The starting design is an 87-residue minibinder against a bacterial fluoroacetyl-CoA-specific thioesterase-like domain-containing protein.

Target sequence: MSQKLKQNQTSEAVLTVKPSDLASALPLTSEDSFPEVFATSRMIALMELAAARMMKPLLKQEELSVGVGVNIIHTAATTVGEEVKAVARFLKLEGKLYHFSVEVFDNGGLVGKGEHTRAIVATERLINSAKKRLNKEL

Starting binder: NYELIEKYNFNIQFLFGGIAKVRAEIRGYNVAFYIQGKSVVIVLNGEYEKEYIIEELDELVDIDEDIVSEYAEDLVNFAEEFIDEVQ

Here is the predicted structure of the unmutated complex.
């Protein structure tokens, strides 16, 4: 059954940083090089998970949430083996857009923060639309 | 109807999820239309919000500029009606 989110409602996602979560795991070729710290892209993924978990009760059978916007800063490095936690806080529903504040912490404190926006989509429409757009260009 | 798009200076932004966000100024209100499938949610001055349905739209088709143009009169009429309600 569809529910409303309450303002300032929170949800979390936790992981222990693994080698695959490091920026050094991002290279596509041997000429790409990044440090051995928790990747900003993986921090964003964790923030998305926290927000998406909050939205899960809102979803009908054939729906999922998708990320629409991300505006964050990464403020501290975290090394492999450390636990990181993302906290999403519901700010408001504006039209079709669910707005969240997002923060990430390690044992040393805040390591990233910002805002994240998600929408609910019918999975069939999303996939069919993607196929149609790509096929028309071919 | 591109005349209405120009008259109200529609700012159209297409978002992931098949959503069109259309901003305009109508009768002194900052109006935002969030269009997905058949649903149009209108936000006035960031304060008032109401959902409208355009039954002719296809729930399974992403909103594009041609659709916004085709239904621009409906969008303006919904906004005018909603403004009348909140005044």
């Amino acid at each position: 059954m569809s529910q409303k989110l309450k303002q300032n409602q929170t949800s979390e996602a936790v992981l222990t940083v693994k080698p695959s979560d490091l920026a050094s795991a991002l290279p596509l070729t041997s000429e790409d090089s990044f440090p051995e710290v928790f990747a900003t892209s993986r921090m964003i993924a964790l923030m998305e998970l926290a927000a998406a978990r909050m939205m899960k009760p809102l979803l009908k059978q054939e729906e999922l949430s998708v990320g629409v916007g991300v505006n964050i800063i990464h403020t501290a490095a975290t090394t492999v083996g450390e636990e990181v936690k993302a906290v999403a806080r519901f700010l408001k529903l504006e039209g079709k857009l669910y707005h969240f504040s997002v923060e990430v912490f390690d044992n040393g404190g805040l390591v990233g923060k910002g805002e994240h926006t998600r929408a609910i989509v019918a999975t069939e429409r999303l996939i069919n639309s993607a196929k149609k757009r790509l096929n028309k260009e071919l | 109807n591109y005349e209405l798009i120009e008259k109200y200076n529609f700012n159209i932004q297409f978002l992931f999820g098949g959503i069109a966000k259309v901003r305009a100024e109508i009768r002194g209100y900052n109006v935002a239309f969030y269009i997905q499938g058949k649903s149009v949610v209108i936000v006035l001055n960031g304060e008032y919000e109401k959902e409208y349905i355009i039954e002719e739209l296809d729930e399974l088709v992403d909103i594009d500029e041609d659709i916004v143009s085709e239904y621009a009169e409906d969008l303006v009429n919904f906004a005018e009606e909603f403004i009348d309600e909140v005044q």

The binder's strands meet the target around a turn, E94 to L97. Binder Y34 lies along this turn, I19 and V41 rest against it, and S39 and E49 hydrogen-bond to it, while binder Q36 bonds to the backbone of target I120. Binder L15 and F16 cover a hydrophobic patch of target V66, V68, L97 and L126. Binder E59 and D62 reach a target helix bearing R125 and S129.

Every structure and outcome here reflects a prediction model's view of the interface, with nothing measured in a lab. Each round makes one or more swaps in the incumbent, the best design so far, and only improvements are carried forward.

## Round 1: position 60

Q: What does L60F do in a binder loop beside the target helix?

A: Predicted binding is essentially unchanged, so leucine stays. Leucine only grazes target R125, whereas phenylalanine rests against it, but the added contact brings no evident benefit.

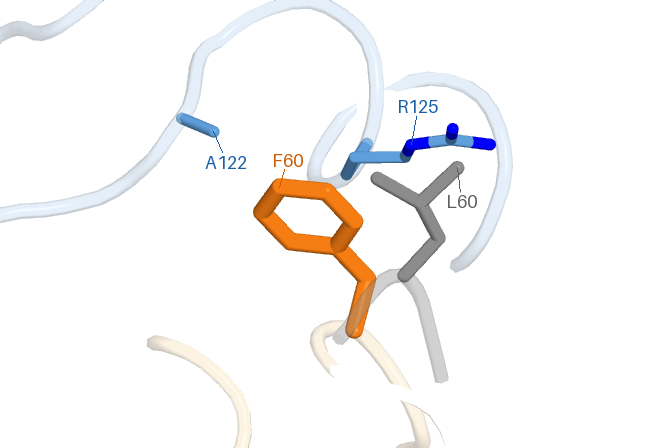
L60F near target A122 and R125, with the old side chain gray, the new one orange and target residues blue. In every panel, a dashed line is a polar contact in that particular model; some don't hold up in repeat predictions, and the text doesn't count them.

## Round 2: positions 16 and 34

Q: How does F16M+Y34F fare, changing a loop and strand 3?

A: The pair is predicted to improve binding and becomes the incumbent. Flexible methionine keeps the contacts with target V66 and L126 and adds V68. F34 still lies along the turn, giving up tyrosine's hydrogen bond to target E94, which now forms a salt bridge with binder K21. Neither swap can be credited alone.

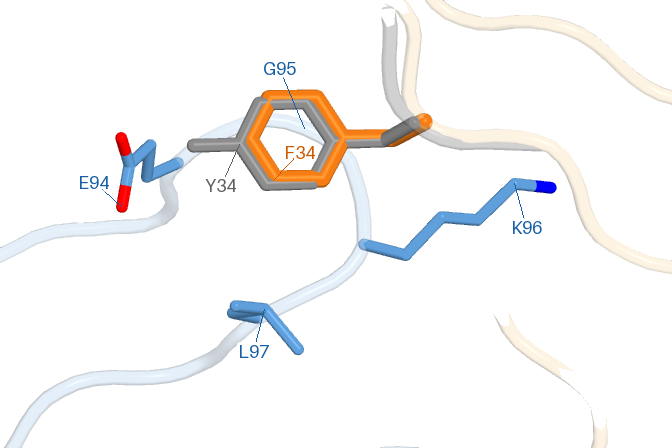
Y34F beside target E94, G95, K96 and L97.

## Round 3: position 17

Q: What happens when G17M gives the neighboring loop residue a side chain?

A: It is expected to reduce affinity sharply. Glycine lightly touches target V66, V121 and L126; with methionine, the binder cannot be placed reliably. There may be too little room, or the loop may need glycine's backbone freedom.

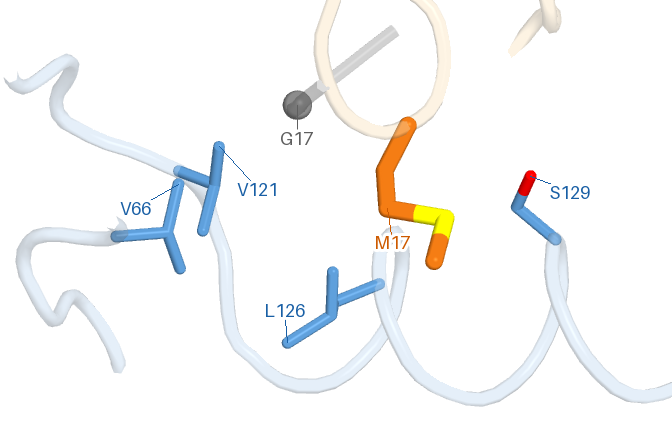
G17M with target V66, V121, L126 and S129.

## Round 4: position 39

Q: What follows from S39K in strand 4?

A: The swap is computed to be unfavorable. Serine's hydrogen bond to target K96 disappears, and the lysine sits near target K60, where like charges probably repel. Binder Q36 also loses its packing against target K96.

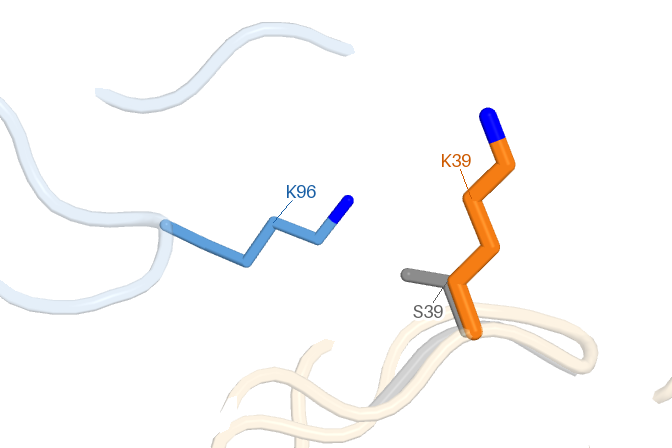
S39K beside target K96.

## Round 5: positions 21 and 36

Q: How do strands 2 and 3 respond to K21Y+Q36N?

A: The pair is predicted to impair binding severely. Y21 loses lysine's salt bridge to target E94 and finds no stable partner. The shorter N36 still touches target K96 but bonds to R125 instead of the I120 backbone. Either loss could matter, and a new backbone bond from binder V61 to target R125 does not compensate.

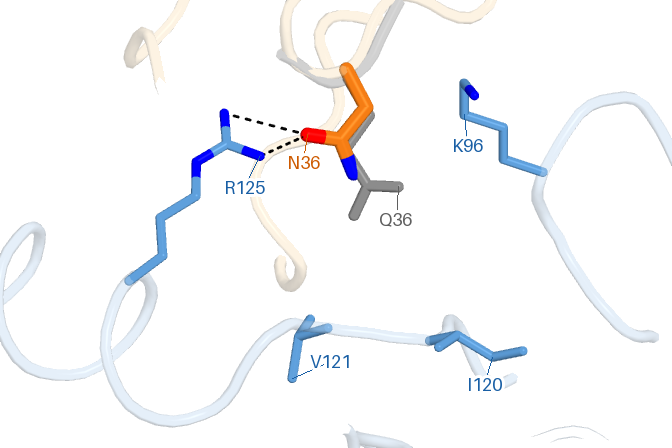
Q36N with target K96, I120, V121 and R125.

## Round 6: position 19

Q: What is the effect of I19Q in strand 2?

A: A large reduction in affinity is expected. Isoleucine packs against target K96, while glutamine merely brushes K96, A119 and V121, and binder M16 loses target V68. Lysine has a long hydrocarbon stem, which plausibly suits a nonpolar neighbor better than an amide.

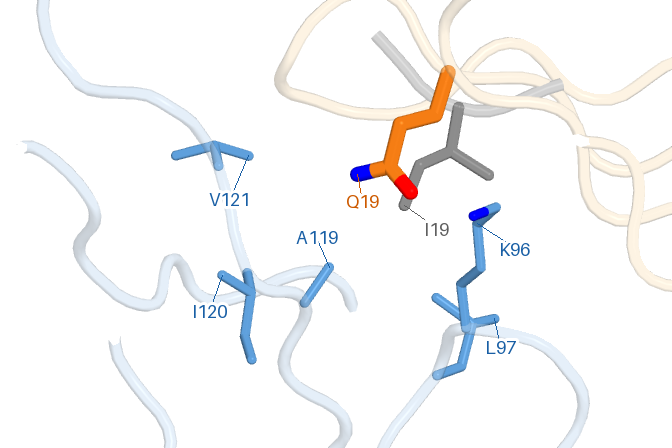
I19Q among target K96, L97, A119, I120 and V121.

## Round 7: positions 15 and 41

Q: What comes of L15I+V41T in strands 1 and 4?

A: Together they are computed to be strongly unfavorable. Binder L15 covers target V68 and L97, and binder V41 meets target G95, but the variant has no dependable placement. Shifted branching or the added hydroxyl could be responsible; no contacts are available to decide.

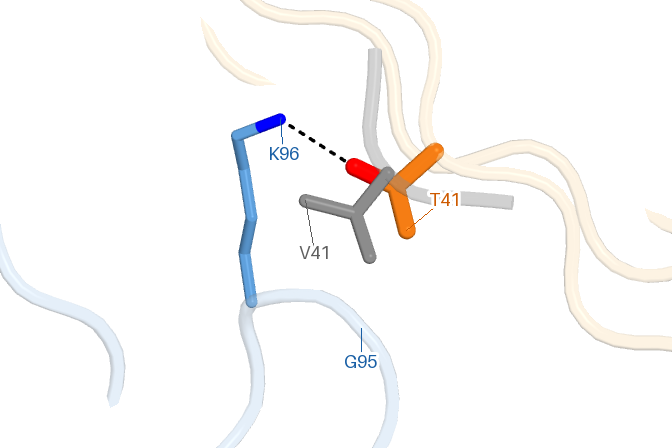
V41T beside target G95 and K96.

## Round 8: position 49

Q: What happens when E49Q removes a charge from strand 5?

A: It is expected to enhance affinity and joins the incumbent. Glutamate hydrogen-bonds to the backbone of target G95, while glutamine bonds to the backbones of both L93 and G95. An amide can donate as well as accept hydrogen bonds, which likely suits this exposed backbone.

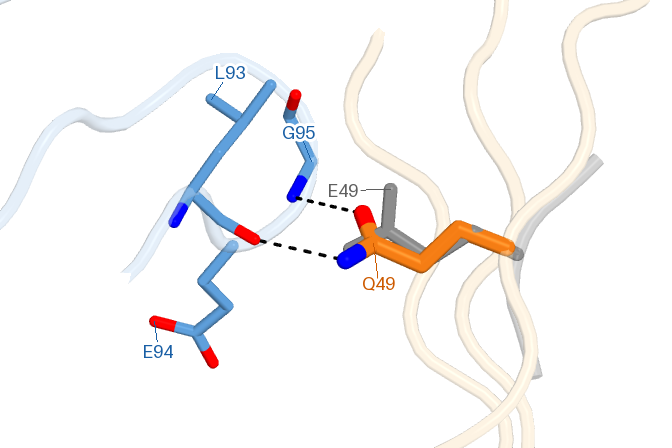
E49Q with target L93, E94 and G95.

## Round 9: position 34

Q: How does F34Q fare against the target's turn?

A: It is predicted to impair binding greatly. Glutamine bonds to the backbones of target E94 and K96, but packs against only G95 and L97, whereas the ring spans the whole turn. Broad coverage appears to be worth more here than added hydrogen bonds.

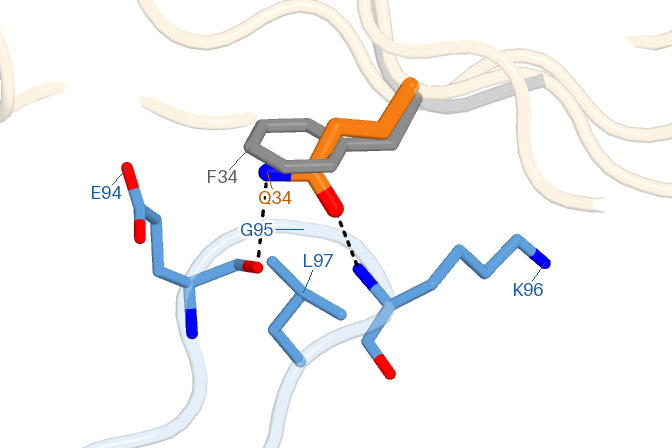
F34Q against target E94, G95, K96 and L97.

## Round 10: positions 15 and 59

Q: What does L15E+E59R do in strand 1 and helix 2?

A: The pair is expected to reduce affinity. E15 keeps target V68 but loses L97 and brings charge to a hydrophobic patch. R59 retains the backbone bond to target R125, so position 15 is the likelier cause, though this round does not isolate it.

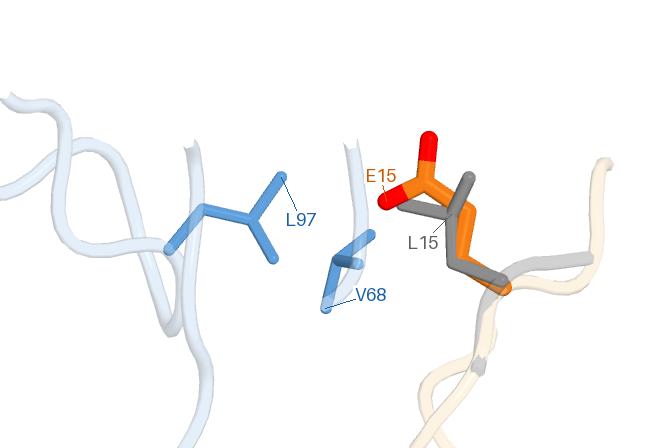
L15E beside target V68 and L97.

## Round 11: position 59

Q: How does helix 2 respond to E59P?

A: The swap is computed to be neutral and is not kept. Proline preserves the hydrogen bond to target R125, which uses the binder's backbone and so need not depend on glutamate's side chain.

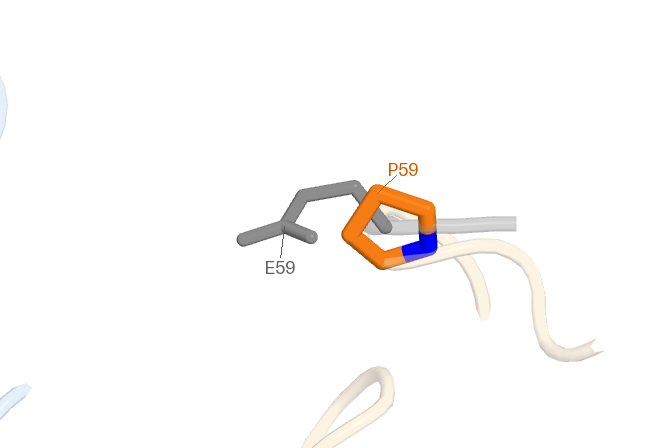
E59P, with no target residue close enough to be drawn.

## Round 12: position 59

Q: What about E59D, a shorter acid at the same site?

A: Expected affinity stays about level, and the incumbent stands. Aspartate makes the same backbone bond to target R125, again suggesting that this side chain matters little.

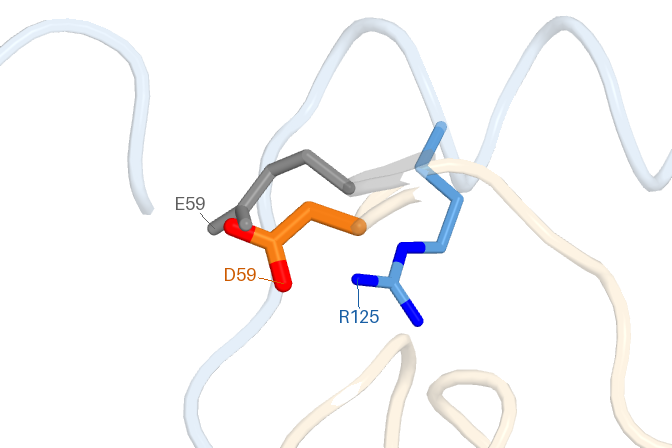
E59D near target R125.

## Round 13: position 41

Q: What results when V41Y puts a ring on strand 4?

A: The change is computed to be highly unfavorable. In the incumbent, valine fits against target G95 and K96; tyrosine meets only G95. The ring is probably too bulky for such a close approach to the turn.

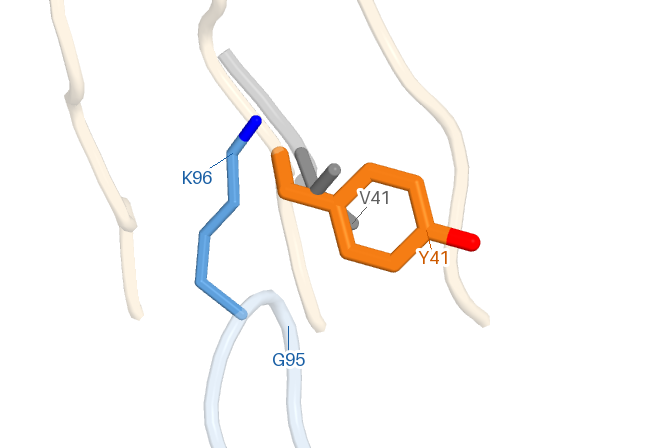
V41Y beside target G95 and K96.

## Round 14: positions 19 and 49

Q: How does I19W+Q49N fare, enlarging one side chain and shortening another?

A: It is expected to reduce affinity steeply. Tryptophan keeps target K96 and adds A119, but asparagine loses the bonds to target L93 and G95. Binder L15 leaves target V68 and L97, and binder F34 also loses L97, although binder V61 gains a backbone bond to target R125. Tryptophan may wedge the surfaces apart, asparagine may fall short, or both.

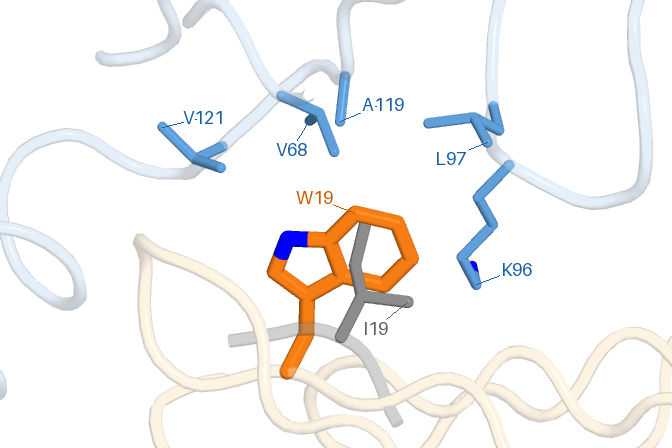
I19W among target V68, K96, L97, A119 and V121.

## Round 15: position 16

Q: What is the effect of M16E in the loop after strand 1?

A: It is predicted to impair binding heavily. Methionine touches target V66, V68 and L126, while glutamate retains only V66. These nonpolar residues probably offer a carboxylate nothing to replace the water it must shed.

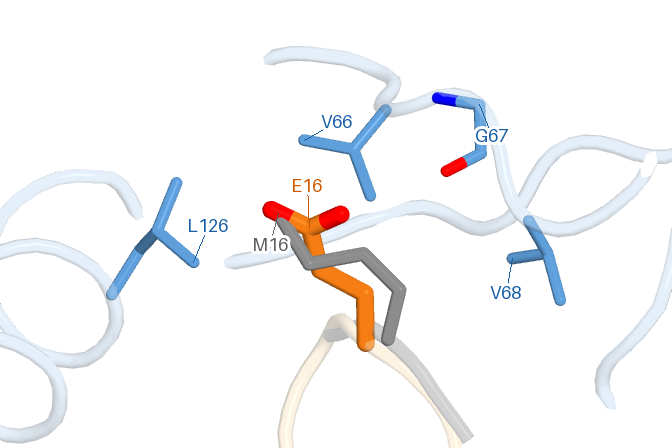
M16E with target V66, G67, V68 and L126.

## Round 16: position 34

Q: What happens when F34R places a positive charge near target E94?

A: The swap is computed to be very unfavorable. The ring's packing along the turn gives way to an uncertain binding arrangement. As with glutamine, losing the aromatic face is a plausible cause, and target K96 may also repel arginine.

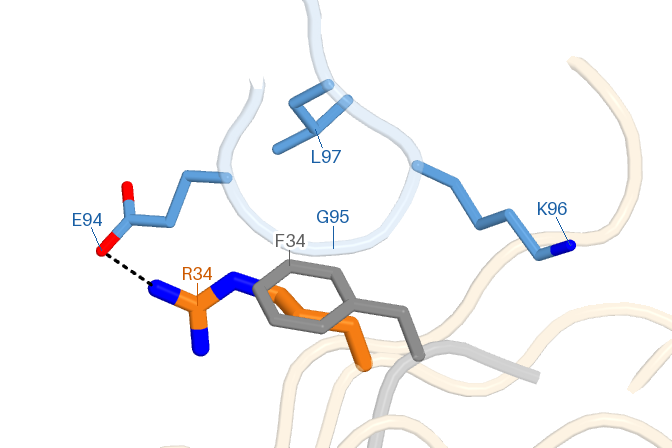
F34R with target E94, G95, K96 and L97.

## Round 17: position 15

Q: How does strand 1 respond to L15S?

A: The swap is predicted to impair binding. Serine makes no lasting contact, and binder F14 takes over leucine's partners, target V68 and L97. Binder V43 meets target E94, but binder K21 loses its salt bridge and binder V41 loses target K96. The rearrangement seems to compensate only partly.

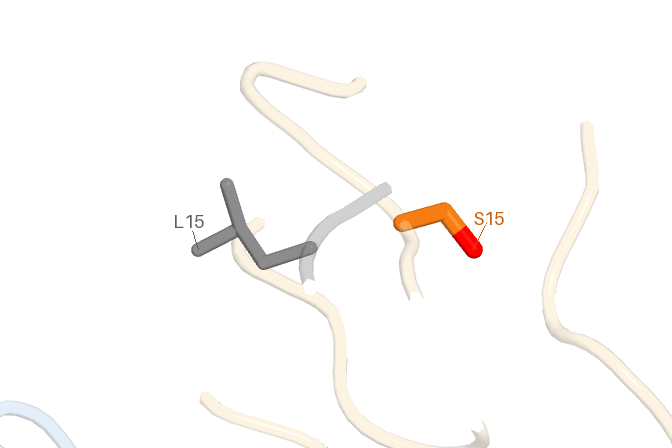
L15S, with the old binder laid onto the new pose and no target residue close enough to be drawn.

## Round 18: positions 36 and 49

Q: What follows when Q36D+Q49E turns two amides into acids?

A: The pair is expected to reduce affinity greatly. D36 keeps target K96 and forms a salt bridge with R125, but loses the I120 backbone bond. E49 loses target L93, undoing round 8. Binder L60 and V61 gain backbone bonds to target R125, and L60 packs against it, yet these gains apparently cannot replace the amides' bonds.

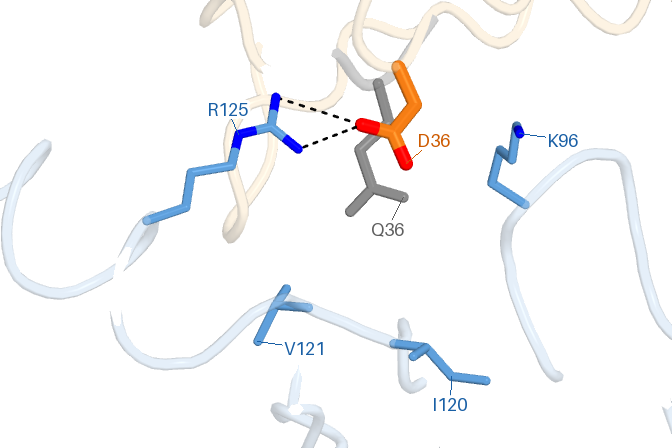
Q36D with target K96, I120, V121 and R125.

## Round 19: position 61

Q: What does V61E do in the loop facing the target helix?

A: It is predicted to improve binding and becomes the incumbent. Valine grazes target R125, and glutamate only skims R125, N128 and K132. Nearby, binder D58 gains a salt bridge and binder L60 a backbone bond, both with target R125. The benefit may be indirect, with added negative charge settling the loop against a positive surface.

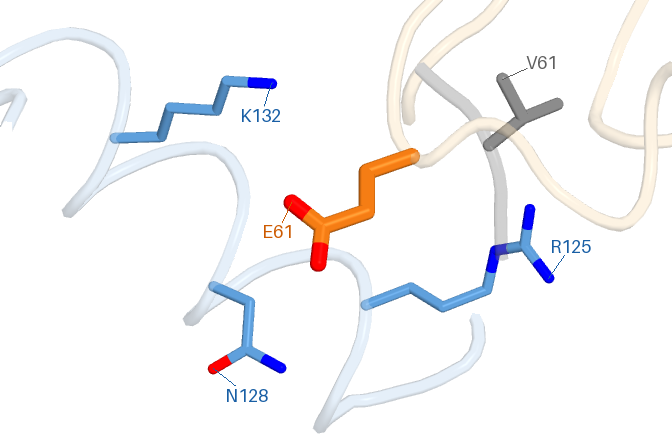
V61E near target R125, N128 and K132.

## The resulting design

The best design carries F16M+Y34F+E49Q+V61E. It is predicted to bind far better than the start, and its interface is modelled with confidence.

Final binder: NYELIEKYNFNIQFLMGGIAKVRAEIRGYNVAFFIQGKSVVIVLNGEYQKEYIIEELDELEDIDEDIVSEYAEDLVNFAEEFIDEVQ

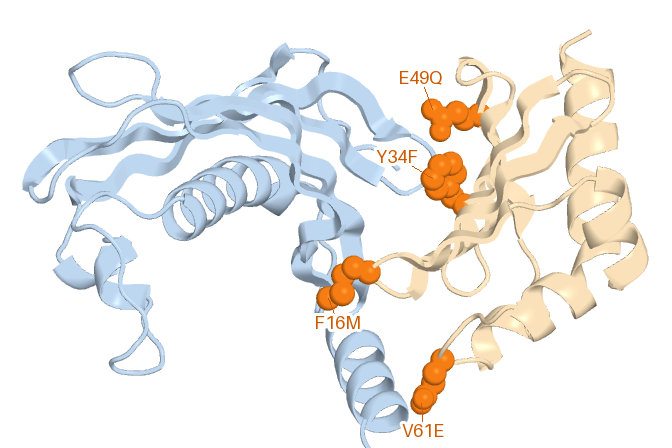
The final complex, with the target pale blue, the binder pale orange and side chains that differ from the start as orange spheres.

## What this target wants

The predictions favor a closely fitted nonpolar center: binder L15 and M16 on the hydrophobic patch, I19 against target K96, an aromatic ring at 34 along the turn, and compact V41 beside it. They disfavor polar or charged replacements at binder positions 15, 16, 19 and 34, and added bulk at G17 or V41.

Around that center, they favor glutamines at binder positions 36 and 49, long enough to bond to the target's backbone, with S39 bonding to target K96 and K21 pairing with target E94. The case for binder K21 and Q36 is less certain, since neither is changed alone. Lysine at 39 is best avoided.

Beside the target's positive helix, the predictions favor an acid at binder position 61, while the single swaps at 59 and 60 make little difference. Extra contacts with target R125 do not rescue designs that give up central packing or the glutamines' hydrogen bonds.